# An antibody Fv against mannose-6-phosphate isomerase

The surface this Fv covered on bacterial mannose-6-phosphate isomerase was a patch of strands and adjoining loops. The strands presented leucine and valine side chains, while the loops carried a phenylalanine among acidic and basic residues.

Target sequence: MSEINQLGKVYERPWGTYQTINFTDKSQTKIITVKPQGQLSLQKHFKRAEHWVVVTGRPTITVDDNVREYNVGEHIFIPKEAVHRLENFTDSDIQIIEVQVGDYLGEDDIVRLEDIYKRS

Starting Fv: VH: QVQLVQSGAEVKKPGASVKVSCKGSGYTFTDYFIHWVRQAPGQRLEWIGEIFPRIDFTKYNQKFKGRVTLTVDISASTAYMELSSLRSEDTAVYYCARANSKKLLRGIFDIWGQGTLVTVSS VL: DVVMTQSPLSLPVTPGEPASISCRSSQSLFRLVLGRLLNWYLQKPGQSPQLLIYGASNRASGVPDRFSGSGSGTDFTLKISRVEAEDVGVYYCMQNLEAPYTFGQGTKVEIK

Computed backbone of the complex, before any changes:
């Protein structure tokens, strides 16, 4: 049912890596690193909110209708149920720190969206 | 074949409760929201609420807050709607409908149950 | 709540003729990454509603091409190019922009 990340373990994905660096009862902190041209899925969570801080590079970040590049040091709040995506259209790695806050932080609290702009 | 099959018609007195079931078959139950919608005689469709079985997420129309409870039994692929403190104006056909869990398509009811008539009379 | 208003509420038609139903919302139903959040349902006499159009203009599986949807922002239209006897029933628009999801009053299409 719920999936719990192992503290300190680096998980590899086609777009880059993620690593949980801290847990509490109501929070999980991750480092997310995205390779050049890497794109995470457009996604939504129901039981948690997320705070992102840009550490390296210039990611393109979607939160609902707001899509733009962010600079190092900027903070982005992602409310519960907000559609969001992290993308790297640059030639260098980008890195964010993600703090998840909520009553349920399982990895199964995710819906990944297909691009509905695909035309018939 | 994908279908939603609802429990049979109910006749209730004011102040009672009713629990309507909605059994899904032919698809992965935990990949879809179940929505509940009612239609009183001669009136428009009215959304009651939704449940996402995978994470037990619910959202209710505020008109029904405090009187409606949505639940699921995943092992039985069945959703339930319980409406309490019934009034005569709750007389309606109650439908369940599924919606794809993809956020972009949520609220698109592609398969509906056959409906359950709930009659509230003294 | 987003208010949905349909016109006409009653639409008697002659078989073989076109029909057009209007739906207006109290706020824009467009979102940049989600598109147009307007759907159409048909409730045939004695039946459950069935999905006709989603995303303002996409026909659901099995829906004949005589049905088409259009519109943007707050104004949407469902057209039937040639009405057939099986098209009688009540047509509802519905917004899925935000909960509570809301329906129009319905347009009753019937053969005159």

All structures and outcomes here came from computation, and no affinity was measured. Binder residues are marked VH or VL and numbered sequentially along each chain. Each round was built on and compared with the reference, the best design up to that point.

## Round 1

VH took two swaps, S to L at position 101 and R to L at position 106, and predicted affinity increased. VH L101 packed against target V111, which the serine had only grazed. The arginine had touched target F46 and paired with E81, but sat near the like-charged K44; in a shifted pose, its replacement met target L113. Better hydrophobic packing or relief of repulsion could explain the gain. This became the reference.

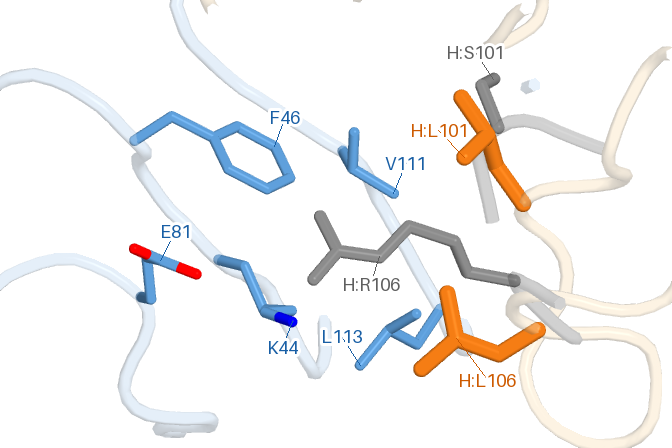
VH S to L at 101 and R to L at 106, old side chains gray and new orange, with target K44, F46, E81, V111 and L113 in blue. Throughout, dashed lines are the polar contacts of just the one model drawn; the discussion ignores those that don't recur across predictions.

## Round 2

With I to Y at position 55 and K to W at position 102, both in VH, predicted affinity was far lower. VH I55 had nestled among target F46, K47, D108 and D109, whereas VH K102 only brushed target L113. Tyrosine may have been too bulky, but the complex could not be modelled reliably.

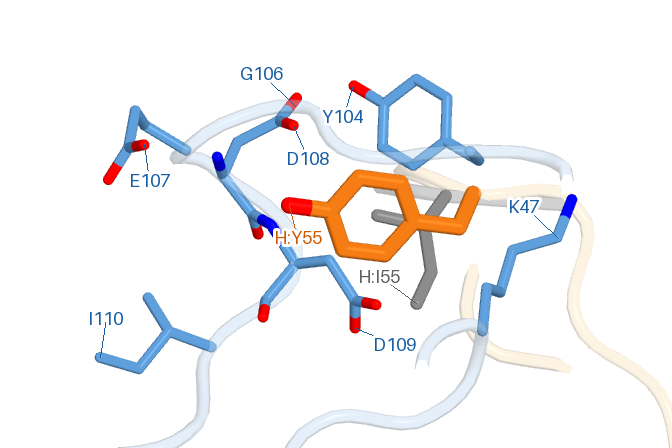
VH I to Y at 55, overlaid on the reference pose near target K47, Y104, D108 and D109.

## Round 3

Swapping F to D at VH position 33 and L to Y at VL position 34 decreased predicted affinity. The aspartate gave up the ring's packing on target F46. The tyrosine kept target V83 and added L113 as the pose moved, apparently too little compensation.

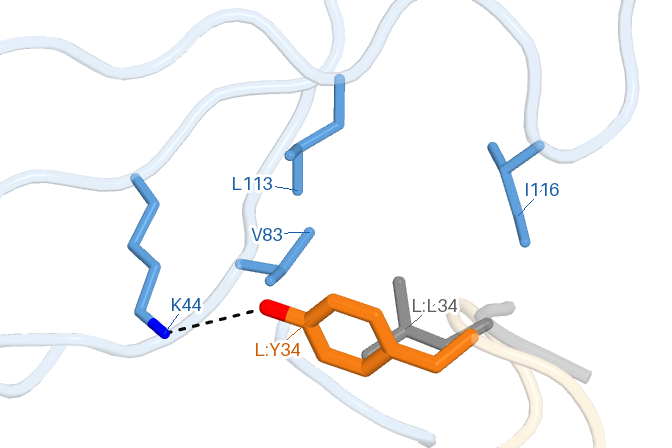
VL L to Y at 34, beside target V83 and L113.

## Round 4

The variant with F to W at position 57 and K to R at position 103, both in VH, was expected to be a stronger binder. Tryptophan retained target F46 and E81, reached K47, and hydrogen-bonded to the F46 backbone, which a phenyl ring cannot do. Arginine reproduced the lysine's packing on target L42 and L113, its backbone bond with L113 and its salt bridge to E114. The new contacts pointed to tryptophan, though neither swap was tested alone. Both entered the reference.

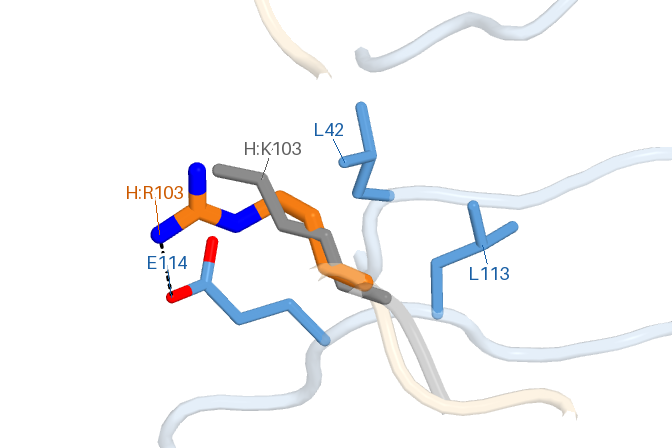
VH K to R at 103, with target L42, L113 and E114.

## Round 5

Predicted affinity decreased with L to E at VH position 106 and V to I at VL position 33. The glutamate traded packing on target L113 for a salt bridge to K44, but lay close to E81. With opposite target charges side by side, either charge here probably met some repulsion. The isoleucine added target T62, while VH R103 lost its hold on target L42 and the L113 backbone.

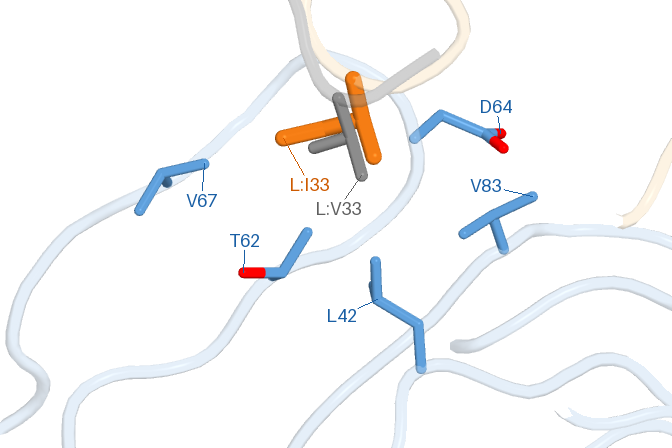
VL V to I at 33, near target L42 and T62.

## Round 6

After L to V at VH position 101 and R to Y at VL position 31, predicted affinity was much lower. Valine still touched target V111, and tyrosine hydrogen-bonded to target D64 where arginine had leaned on D65. VH W57 lost its hydrogen bond, but these modest changes did not readily explain so large a drop.

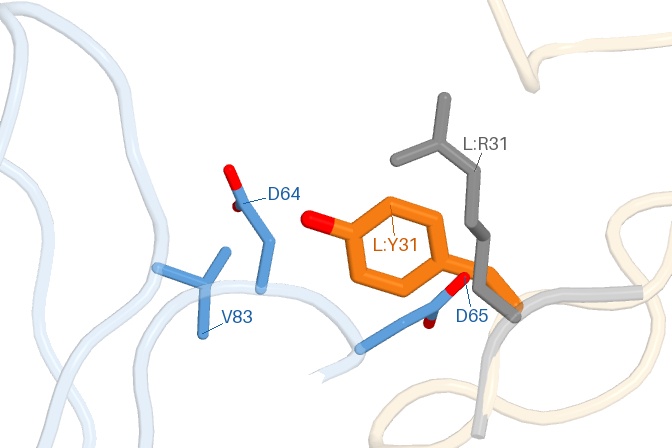
VL R to Y at 31, beside target D64 and D65.

## Round 7

Combining I to D at VH position 55 with L to Y at VL position 32 decreased predicted affinity sharply. No dependable pose emerged. Aspartate would have faced target D108 and D109, making repulsion plausible, and tyrosine may have disturbed the leucine's packing and backbone hydrogen bond with target D65.

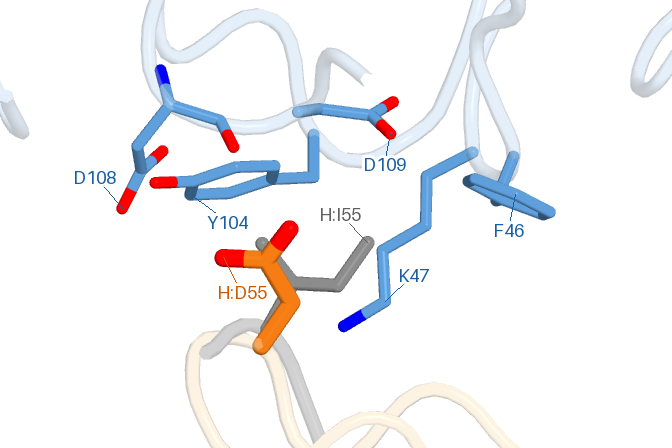
VH I to D at 55, placed on the reference pose among target F46, K47, D108 and D109.

## Round 8

In VH, W to F at position 57 and R to F at position 103 gave what was expected to be a far weaker binder. The restored VH F57 held only target F46. VH F103 made no stable contact, forfeiting target L42, L113 and E114, which likely added to the cost.

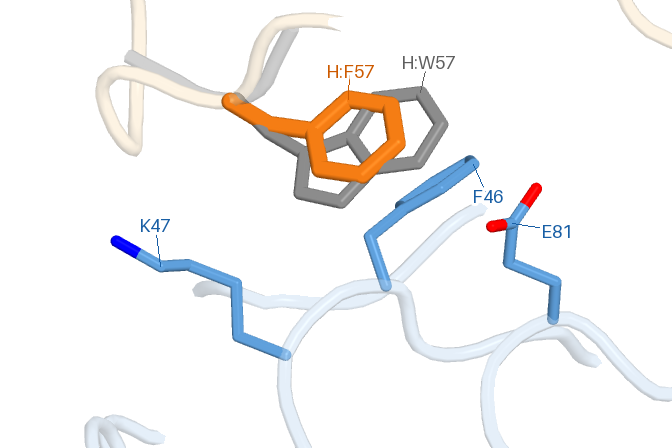
VH W to F at 57, with target F46, K47 and E81.

## Round 9

Predicted affinity was lower for I to L at VH position 55 with L to Y at VL position 34. Leucine kept most of the isoleucine's contacts but stopped packing on target K47, and tyrosine again reached target L113. Nearby, VH F52 lost target F46 and VH R54 lost its bond to target I110, suggesting that even altered branching could unsettle this loop.

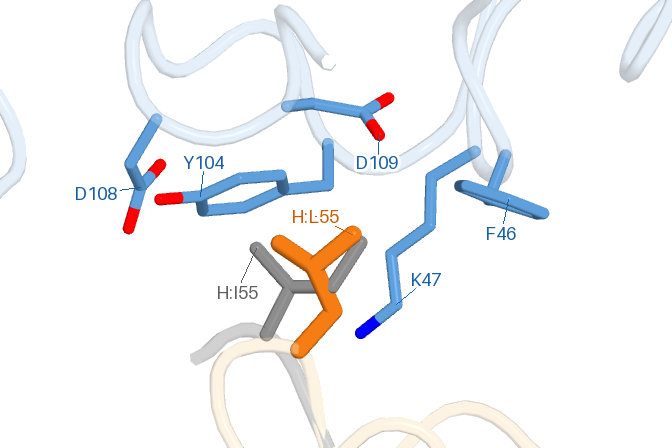
VH I to L at 55, among target F46, K47, D108 and D109.

## Round 10

The VH swaps F to I at position 52 and R to H at position 54 greatly decreased predicted affinity. The phenylalanine had spanned target F46 and V111, whereas isoleucine reached only F46. Histidine bonded to the target backbone at D108 instead of I110. VH I55 also lost much of its grip, so the disturbance seemed to spread along CDR-H2.

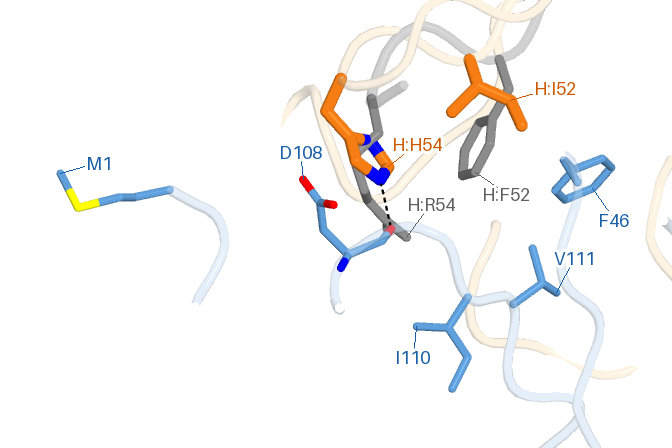
VH F to I at 52 and R to H at 54, near target F46, D108, I110 and V111.

## Round 11

With F to M at VH position 33 and L to V at VL position 97, predicted affinity was higher. Methionine preserved the nonpolar contact with target F46 that aspartate had lost, while neither residue at VL 97 steadily touched the target. VH K102 gained a hydrogen bond to the target R112 backbone and VH R103 packed against target E114, although VH W57 lost its hydrogen bond. The benefit may have been indirect. Both swaps joined the reference.

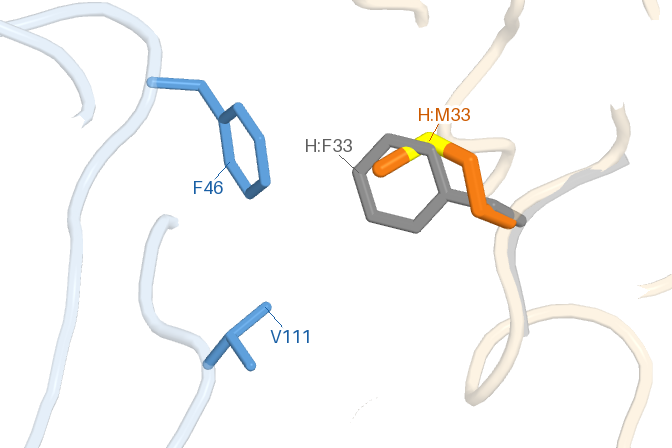
VH F to M at 33, beside target F46 and V111.

## Round 12

A design carrying I to Y at position 55 and W to M at position 57 in VH was expected to be a much weaker binder. Both outgoing residues had rested on target F46 and K47, so that loop probably lost support, though the variant's pose was too uncertain to tell.

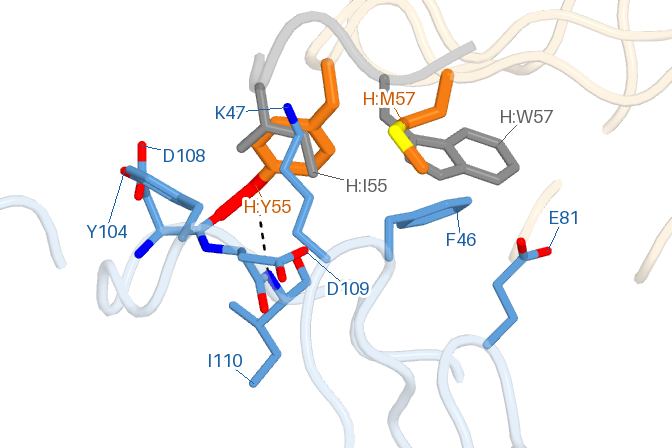
VH I to Y at 55 and W to M at 57, overlaid on the reference pose by target F46, K47 and E81.

## Round 13

Predicted affinity decreased steeply after W to Y at position 57 and L to S at position 101 in VH. Tyrosine hydrogen-bonded to target E81 but no longer covered K47, and serine merely skimmed target V111 and R112. The pose shifted, and the new polar bond apparently could not replace the lost packing.

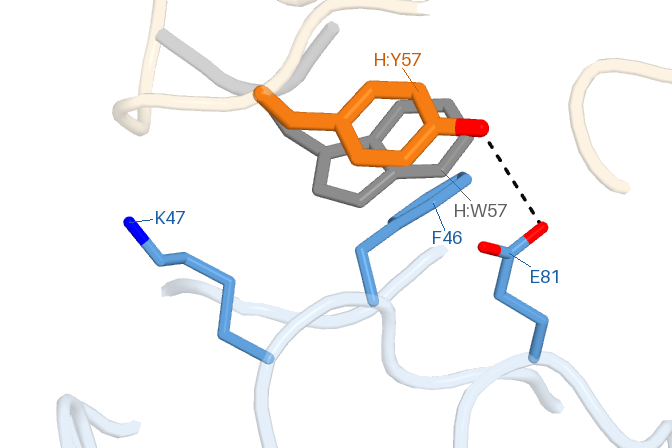
VH W to Y at 57, with target F46, K47 and E81.

## Round 14

For D to Y at position 56 and W to I at position 57 in VH, predicted affinity was far lower. The aspartate had scarcely met target K47, and tyrosine found no lasting partner. Isoleucine kept target F46 and K47 but missed E81, perhaps for want of the indole's reach.

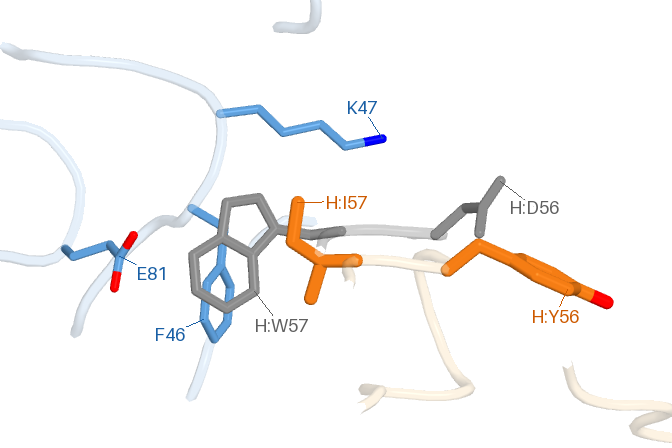
VH D to Y at 56 and W to I at 57, near target F46, K47 and E81.

## Round 15

Pairing I to N at VH position 55 with R to Y at VL position 31 greatly decreased predicted affinity. The Fv could not be placed with confidence. VL R31 had only grazed target D65, making the loss of isoleucine's packing a likely cause, but the same VL swap had also accompanied the large drop in round 6.

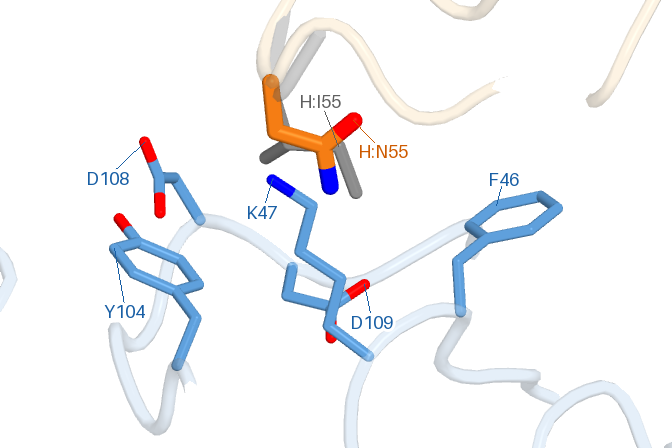
VH I to N at 55, set on the reference pose among target F46, K47, D108 and D109.

## Round 16

With D to Y at position 56 and W to R at position 57 in VH, the Fv was expected to be a far weaker binder. The tyrosine stayed peripheral. Arginine touched target F46 and formed a salt bridge with E81 but lost K47, suggesting that charge pairing was no substitute for a broad ring.

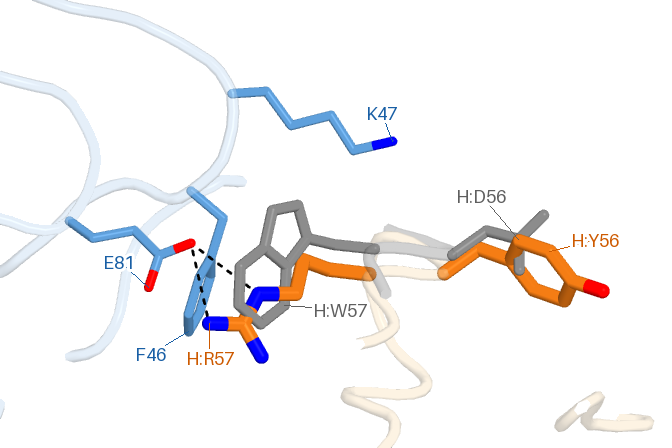
VH D to Y at 56 and W to R at 57, beside target F46, K47 and E81.

## Round 17

VH received I to Y at position 55 and K to T at position 102, and predicted affinity was much lower. As with every tyrosine at VH 55, no reliable pose was found, consistent with crowding. Removing the lysine that bonded to the target R112 backbone may also have mattered.

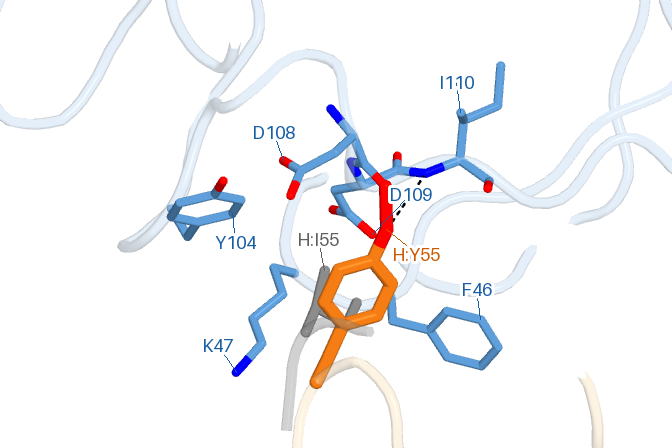
VH I to Y at 55, superposed on the reference pose near target F46, K47, D108 and D109.

## What the target wanted

The best design came from round 11, with a predicted affinity far higher than at the start. It carried VH M33, W57, L101, R103 and L106, plus VL V97.

Final Fv: VH: QVQLVQSGAEVKKPGASVKVSCKGSGYTFTDYMIHWVRQAPGQRLEWIGEIFPRIDWTKYNQKFKGRVTLTVDISASTAYMELSSLRSEDTAVYYCARANLKRLLLGIFDIWGQGTLVTVSS VL: DVVMTQSPLSLPVTPGEPASISCRSSQSLFRLVLGRLLNWYLQKPGQSPQLLIYGASNRASGVPDRFSGSGSGTDFTLKISRVEAEDVGVYYCMQNVEAPYTFGQGTKVEIK

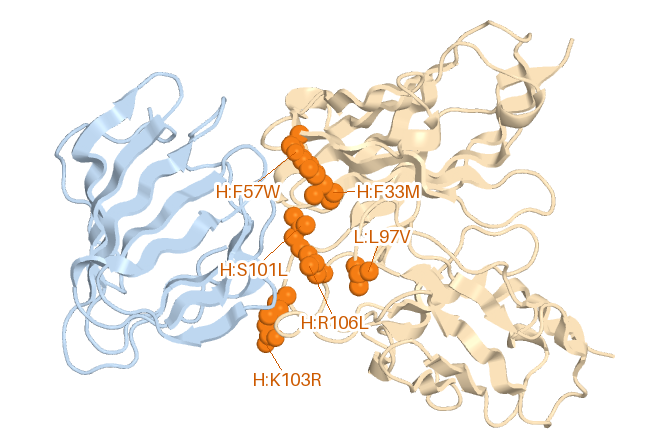
The final complex, with the target pale blue, the binder pale orange and the changed side chains as orange spheres.

Because swaps came in pairs, preferences at single positions remained inferences. The predictions favored a nonpolar collar around target F46: methionine at VH 33, phenylalanine at VH 52, isoleucine at VH 55 and tryptophan at VH 57. Along the strand, they favored leucines at VH 101 and 106 against target V111 and L113, and a long basic side chain at VH 103 reaching target E114. Polar contacts completed the interface, with VH R54 and K102 bonding to the target backbone, VH K59 pairing with target E81, and the VL L32 backbone meeting target D65.

The predictions argued against replacing VH I55, even with leucine, and against giving up VH W57. They also disfavored aspartate at VH 33, smaller side chains at VH 101, and either charge at VH 106, beside target K44 and E81.